Fitting a nanobody to methylmalonyl-CoA epimerase

A lysine on a helix, its long side chain tipped with a positive charge, marks the site considered here on the target, methylmalonyl-CoA epimerase. The binder is a 112-residue nanobody. Every structure and binding verdict below comes from computation, not experiment.

Target sequence: MHFDHIGIATPDAAGLAALFEELFDAPVAHEETFDGMTVVFLELEDGYFELLEPHEEGAISKFLDKRGGGIHHVALETDDIEGALQTARDAGVGLIDEEPRPGAWGHDVAFLHPKSTGGVLVEFVSH

Starting binder: EVQLVESGGGLVQAGGSLRLSCVASGITGGLAWAAWYRQPPGNERDWVATIVDSSTTYADSVKGRFTVSRDNAKNTLYLQMNSLEPEDTATYYCWDFFDDIWGQGTLVTVSS

Predicted starting complex, target first:
Amino acid sequence: MHFDHIGIATPDAAGLAALFEELFDAPVAHEETFDGMTVVFLELEDGYFELLEPHEEGAISKFLDKRGGGIHHVALETDDIEGALQTARDAGVGLIDEEPRPGAWGHDVAFLHPKSTGGVLVEFVSH
Amino acid sequence: EVQLVESGGGLVQAGGSLRLSCVASGITGGLAWAAWYRQPPGNERDWVATIVDSSTTYADSVKGRFTVSRDNAKNTLYLQMNSLEPEDTATYYCWDFFDDIWGQGTLVTVSS
């Protein structure tokens, strides 16, 4: 299991992407509209920053309203997302997603409940 | 005060349809990430369906028969249940992940 990305909630993905490219040499690797959001992946040597700019009411817009821009989640890449979910379930970890669902960039994703993971919203991702 | 209230349960014949509602008040997540569970008599609570923003997923036992949806203007989560079977008899609960709360449940009884 490997680090994949940090998901960042922002009101301005294009502006933040330009800043991060300048500061960190993190060029845009992928951009799409997904689930009512602009989603931008910035490439680092060891993973990505995933910038999330909402255009519709949802979890990211609620996060921005309550907390402002910042880190929303941490994602870990796995070849066996079903097995990772089963391991978490067997350990008594709360699941947001009981089974994988489509995410951005054609990936499968599933979230764990942050109450079970120290207040950190953890995502499993499969490429 | 944060509350979820399920309604729409009742007695229905096999092959019939029923629509459950879950009305939310005072929640900060707005049912953006939410789920339906059910508890058959004398059994543990089983997952039925999840909605995460616009994405929906279903337990294998209900795929093609049940549909979850949300009306953001009414802060209401719905479960449309079609082609009901006696095995669908249970108390149905909604769950909001953001506030980590459950409703009190609504009983669905499917007669053969």
């Amino acid at each position: 299991m490997h680090f994949d990305h940090i998901g960042i909630a922002t009101p301005d993905a294009a502006g933040l992407a330009a800043l991060f490219e300048e500061l960190f040499d993190a060029p845009v690797a992928h951009e799409e509209t997904f689930d009512g959001m602009t989603v931008v992946f910035l490439e680092l040597e060891d993973g990505y920053f995933e910038l999330l700019e909402p255009h519709e009411e949802g979890a990211i817009s609620k996060f921005l309203d309550k907390r402002g821009g910042g880190i929303h989640h941490v994602a870990l890449e796995t070849d066996d997302i079903e097995g990772a979910l089963q391991t978490a379930r067997d350990a008594g970890v709360g699941l947001i997603d009981e089974e994988p669902r489509p995410g951005a960039w054609g990936h499968d994703v599933a979230f764990l409940h942050p109450k079970s993971t120290g207040g950190v919203l953890v995502e499993f991702v499969s490429h | 005060e944060v509350q979820l209230v399920e309604s729409g349960g009742g007695l229905v014949q096999a092959g019939g349809s029923l629509r459950l509602s879950c009305v939310a008040s005072g929640i900060t997540g707005g049912l953006a990430w939410a789920a339906w569970y059910r508890q058959p008599p004398g059994n543990e609570r089983d997952w039925v369906a999840t909605i995460v923003d616009s994405s929906t997923t279903y337990a294998d036992s209900v795929k093609g028969r049940f549909t979850v949806s949300r009306d953001n203007a009414k802060n209401t989560l719905y479960l449309q249940m079609n082609s009901l079977e006696p095995e669908d008899t249970a108390t149905y609960y909604c769950w909001d992940f953001f506030d980590d709360i459950w409703g009190q449940g609504t009983l669905v009884t499917v007669s053969s």

Numbering is sequential along each chain, not by an antibody scheme. Each design mutates the binder and is compared with the reference, the best design so far.

Q: The starting binder has no reliable pose, so the contacts of its CDR3 residue Phe98 are unknown. What is the net effect of Phe98→Asp on predicted binding?

A: A net gain, and this becomes the reference. Asp98 rests against target Lys62 and forms salt bridges with it and Lys66. A carboxylate probably helps anchor the loop to this positively charged helix.

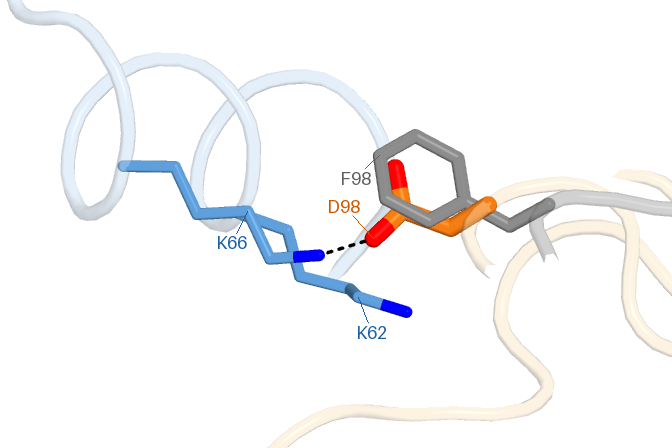
Phe98→Asp beside target Lys62 and Lys66, with the old side chain gray, the new one orange and target residues blue. Here and below, any dashes link polar atoms that lie close in one sampled model; only those that persist from model to model count as bonds in the text.

Q: Binder Asp96, in CDR3, makes no lasting target contact. After Asp96→Thr, does predicted binding go down?

A: Yes, it goes down. Thr96 makes no lasting contact either, but binder Asp98 loses its salt bridge to target Lys62. Asp96 may support the loop's shape or charge.

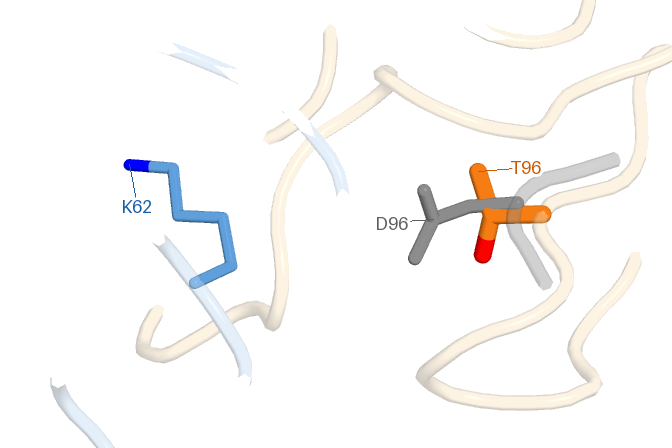
Asp96→Thr, shown with target Lys62.

Q: Binder Asp100, in CDR3, lies against target His113 and Lys115, forming a salt bridge with the lysine. Say we introduce Asp100→Thr: gain, loss or no real change?

A: A predicted loss. The binder no longer settles into a reliable pose, perhaps because neutral threonine cannot balance the lysine's charge.

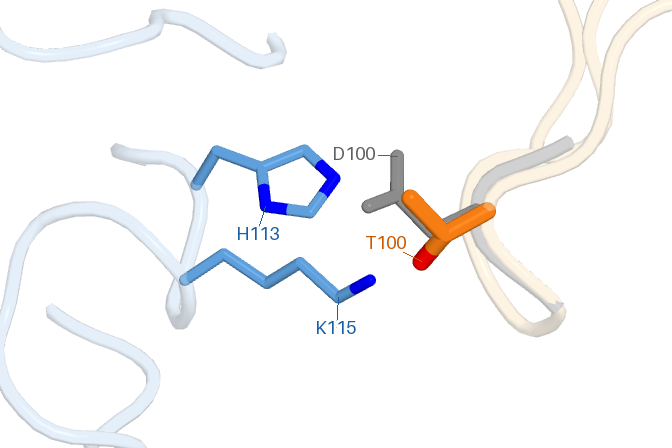
Asp100→Thr, shown with target His113 and Lys115.

Q: Binder Asp98 pairs with target Lys62 and Lys66. Is Asp98→Val predicted to be beneficial, detrimental or neutral?

A: Detrimental. Valine only grazes Lys66 and forms no salt bridge, which suggests that this position needs charge as well as modest size.

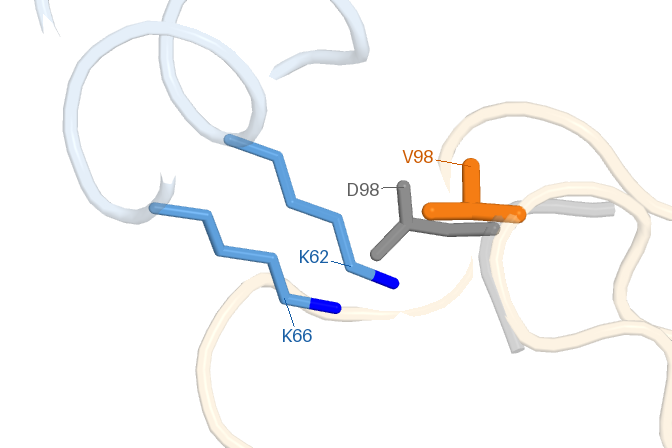
Asp98→Val, shown with target Lys62 and Lys66.

Q: Binder Ala32, in CDR1, sits against target Gly58 and Ala59. What is the net effect of Ala32→Trp?

A: A net gain in predicted binding, so Trp32 joins Asp98 in the reference. It extends the contact to target Glu57 and Lys62, and binder Thr28 gains a backbone hydrogen bond to Lys62. The small target residues probably leave room for a broad ring to cover the start of the helix.

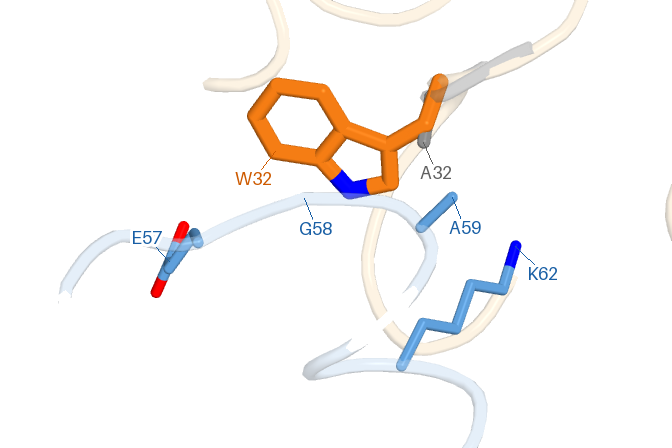
Ala32→Trp, shown with target Glu57, Gly58, Ala59 and Lys62.

Q: Binder Asp100 now hydrogen-bonds to target His113, besides touching it and pairing with Lys115. Does Asp100→Ser lower predicted binding?

A: Yes, sharply, and no dependable pose remains. As with threonine, a hydroxyl seems a poor substitute for the carboxylate.

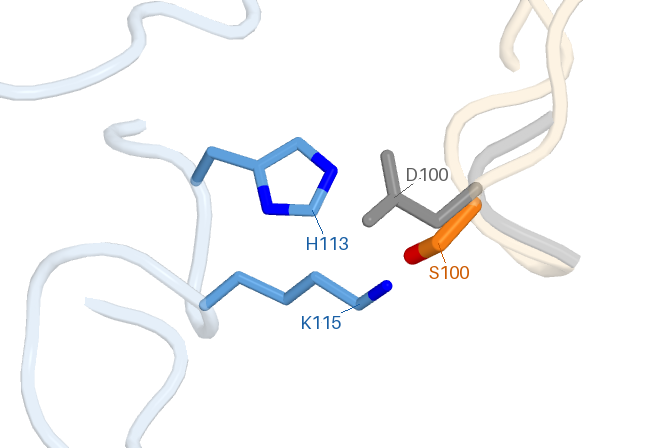
Asp100→Ser, shown with target His113 and Lys115.

Q: Binder Ser54, in CDR2, hydrogen-bonds to target Asp35. Suppose we make Ser54→Ile: gain, loss or no real change?

A: A large predicted loss. Isoleucine touches Asp35 but cannot hydrogen-bond through its side chain, and the bond from binder Asp100 to target His113 also disappears. Crowding a carboxylate with hydrocarbon is probably costly.

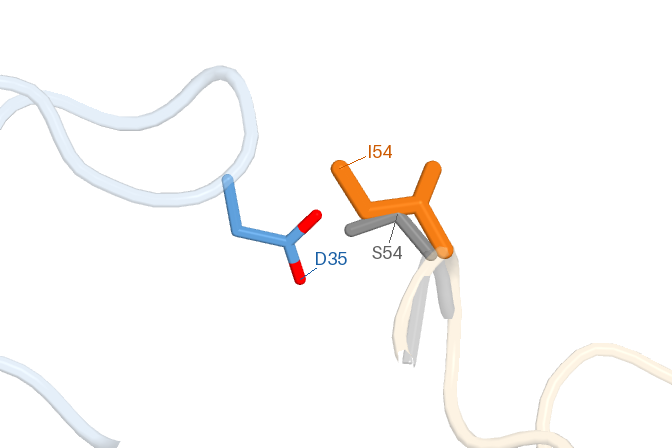
Ser54→Ile, shown with target Asp35.

Q: Binder Tyr58, in CDR2, only brushes target Glu99. Which label fits Tyr58→Ser: beneficial, detrimental or neutral?

A: Detrimental, in the prediction. Serine also brushes Glu99, but binder Trp33 loses contact with target Ala59, His72 and Leu121. Local contacts do not explain this, so the effect may be indirect.

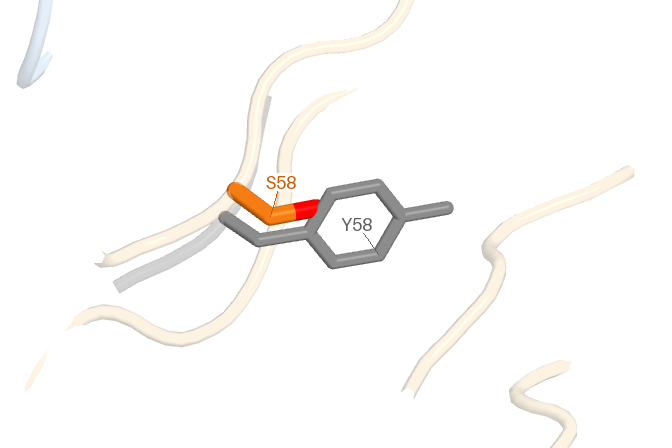
Tyr58→Ser, with no target residue close enough to be drawn.

Q: Binder Trp32 covers target Glu57, Gly58, Ala59 and Lys62. What does Trp32→Gly do to binding overall?

A: A large net loss is predicted. Glycine scarcely reaches the last three, and binder Thr28 loses its backbone hydrogen bond to Lys62. Taken with alanine, this suggests that covering the patch matters.

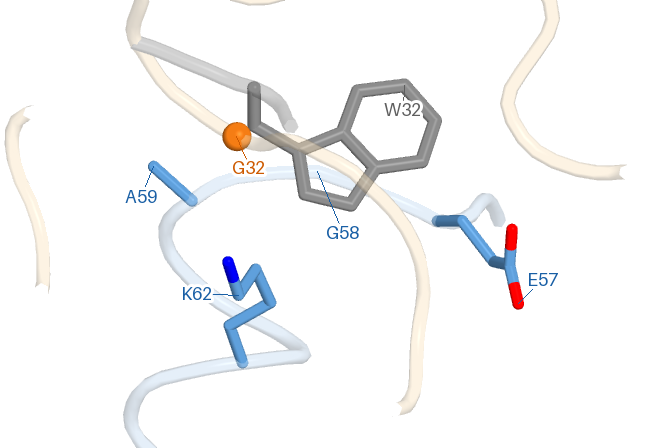
Trp32→Gly, shown with target Glu57, Gly58, Ala59 and Lys62.

Q: Binder Phe97, in CDR3, nestles against target Ile96, His113 and Pro114. After Phe97→Arg, does predicted binding fall?

A: Yes, steeply, and the pose becomes uncertain. This largely nonpolar patch probably has no way to accommodate a buried charge.

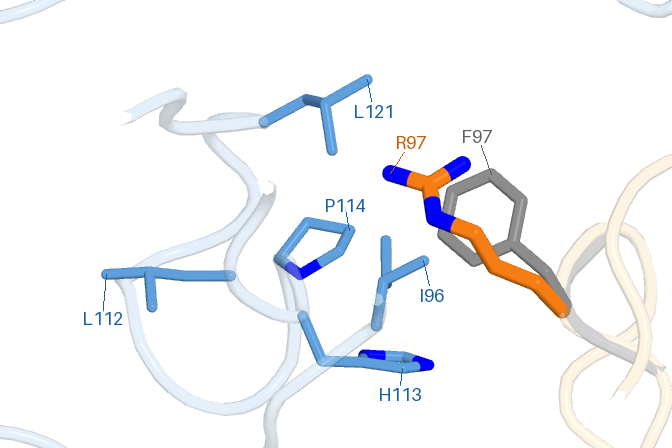
Phe97→Arg laid onto the reference's pose, with target Ile96, Leu112, His113, Pro114 and Leu121.

Q: Say we try Phe97→Asn at that same contact with target Ile96, His113 and Pro114. Gain, loss or no real change?

A: A large predicted loss, again without a trustworthy pose. Asparagine is uncharged, so polarity itself may be unwelcome here.

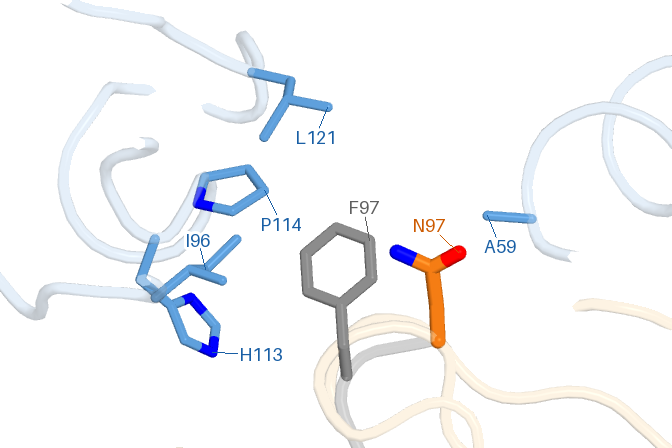
Phe97→Asn, shown with target Ala59, Ile96, His113, Pro114 and Leu121.

Q: In the current reference, binder Asp98 touches target Lys62 and forms a salt bridge with it. Is Asp98→Trp beneficial, detrimental or neutral?

A: Strongly detrimental to predicted binding. Tryptophan lies against target Phe63 and Arg67 instead, while binder Thr28 and Gly30 lose their backbone hydrogen bonds to Lys62. The new packing apparently cannot repay the lost polar contacts.

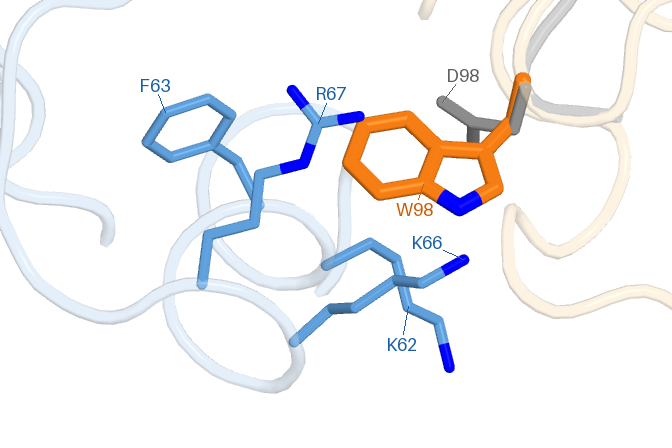
Asp98→Trp, shown with target Lys62, Phe63, Lys66 and Arg67.

Q: Binder Asp53, in CDR2, hydrogen-bonds to the backbone of target Ala59 but sits near the like-charged target Asp35. What is the net effect of Asp53→Met?

A: A large net loss in modelled binding. Methionine touches Asp35, Gly58 and Ala59 but gives up the hydrogen bond, and binder Tyr37 loses its bond to target Glu98. These losses seem to outweigh any relief from repulsion.

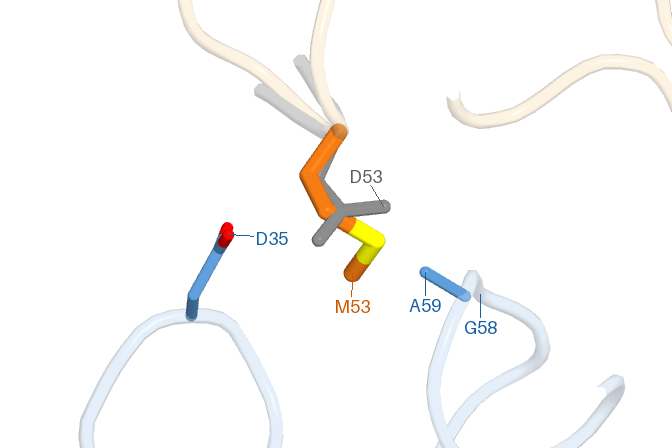
Asp53→Met, shown with target Asp35, Gly58 and Ala59.

Q: Starting from the same aspartate, bonded to target Ala59 and near target Asp35, does Asp53→Asn reduce predicted binding?

A: Yes, it does. Asparagine keeps the backbone bond, and both touches and hydrogen-bonds to Asp35. Yet binder Trp33 loses target Ala59 and His72, and the Tyr37 bond to target Glu98 again disappears. Aspartate may help seat the wider interface in a way neither replacement does.

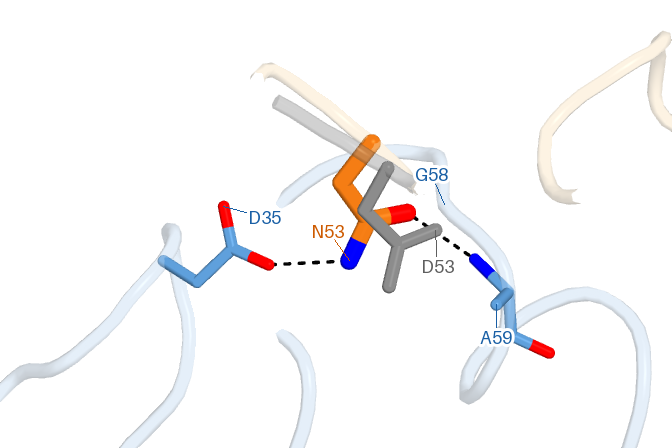
Asp53→Asn, shown with target Asp35, Gly58 and Ala59.

Q: Binder Phe97 rests on target Ile96, His113 and Pro114. Suppose we make Phe97→Tyr: gain, loss or no real change?

A: A predicted loss. Tyrosine trades His113 for target Leu121, and binder Asp99 gains a salt bridge to target Lys66, but binder Trp33 loses target Ala59 and His72. The added hydroxyl may be too bulky or polar for this spot.

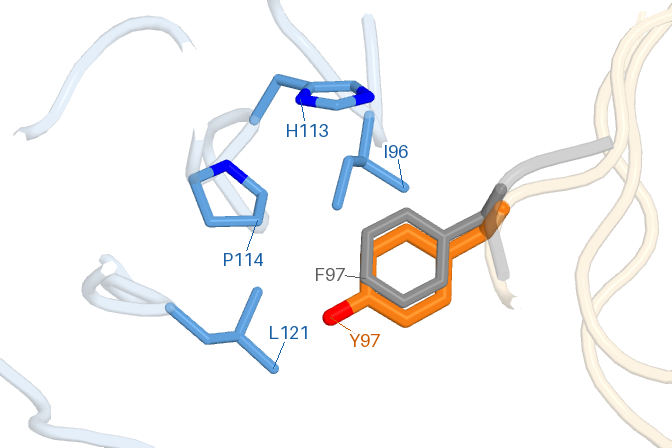
Phe97→Tyr, shown with target Ile96, His113, Pro114 and Leu121.

Q: Binder Gly29, in CDR1, makes only glancing contact with target Lys62. Is Gly29→Leu beneficial, detrimental or neutral?

A: Detrimental, as modelled. Leucine reaches target Lys62 and Asp65, but binder Thr28 loses its backbone hydrogen bond to Lys62. Glycine may permit a loop shape that leucine disfavors.

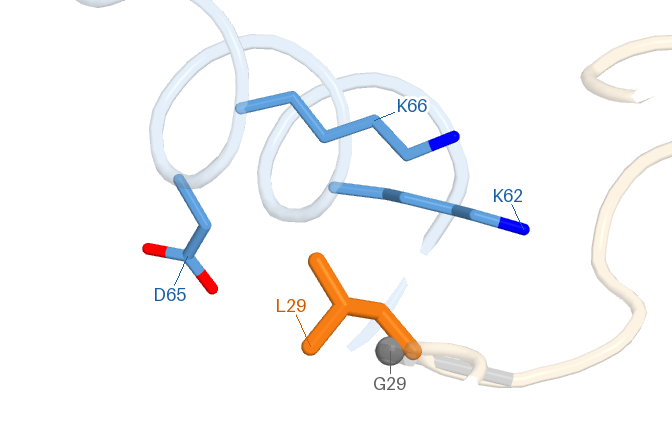
Gly29→Leu, shown with target Lys62, Asp65 and Lys66.

Q: Binder Phe97 still contacts target Ile96, His113 and Pro114. What is the net effect of Phe97→Leu?

A: A large net gain in predicted binding, making this the reference. Leu97 keeps the Ile96 contact and adds a backbone hydrogen bond to His113. Binder Trp95 now meets target Lys115, and binder Asp99 forms salt bridges with target Lys62 and Lys66, although the Thr28 bond to Lys62 and the Asp100 bond to His113 are lost. A smaller, still nonpolar side chain probably lets CDR3 seat better.

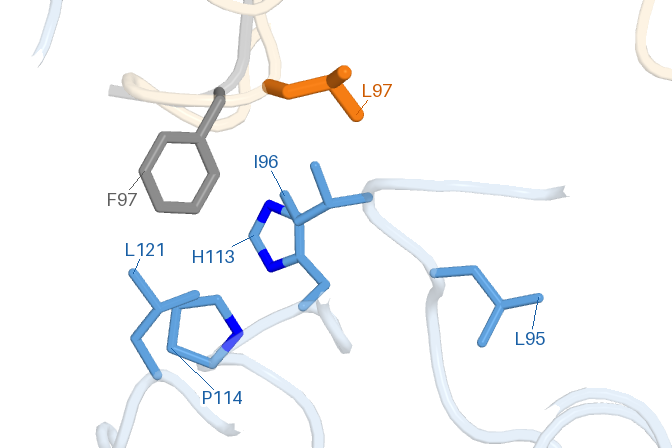
Phe97→Leu, shown with target Leu95, Ile96, His113, Pro114 and Leu121.

Q: Binder Asp98 retains its salt bridge to target Lys62. After Asp98→Pro, does predicted binding go down?

A: Yes, by a wide margin, leaving no reliable pose. Like valine and tryptophan, proline lacks the charge, and its ring may also distort the loop.

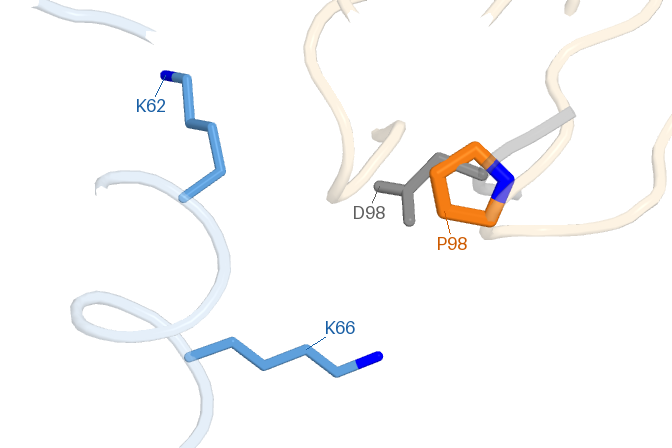
Asp98→Pro, shown with target Lys62 and Lys66.

The best design overall carries Ala32→Trp/Phe97→Leu/Phe98→Asp. It is predicted to bind far better than the starting binder, with a confidently modelled interface.

Final binder: EVQLVESGGGLVQAGGSLRLSCVASGITGGLWWAAWYRQPPGNERDWVATIVDSSTTYADSVKGRFTVSRDNAKNTLYLQMNSLEPEDTATYYCWDLDDDIWGQGTLVTVSS

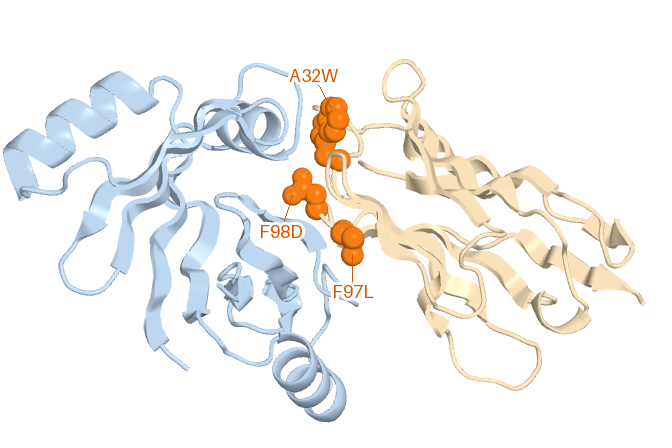
The whole final complex, with the target pale blue, the binder pale orange and side chains that differ from the start as orange spheres.

For this target, the predictions favor an acidic CDR3: binder Asp98 and Asp99 facing the helix that carries target Lys62 and Lys66, and Asp100 facing target Lys115. Beside them, position 97 does best with leucine, compact and nonpolar, against target Ile96. Position 32 favors a broad ring over target Glu57 to Ala59, and position 54 a small hydrogen-bond donor for target Asp35. Binder Trp33, against target Ala59, His72, Ile96, Phe111 and Leu121, and framework Tyr37 and Trp47, near target Glu98, also carry the modelled interface, though none is mutated here.

The predictions argue against removing the charge at binder positions 98 or 100, putting polar groups at 97, shrinking 32, or adding hydrophobic bulk at 29, 53 or 54. They also favor keeping binder Asp53, Tyr58 and Asp96, since replacing a residue that looks strained or idle can cost contacts elsewhere.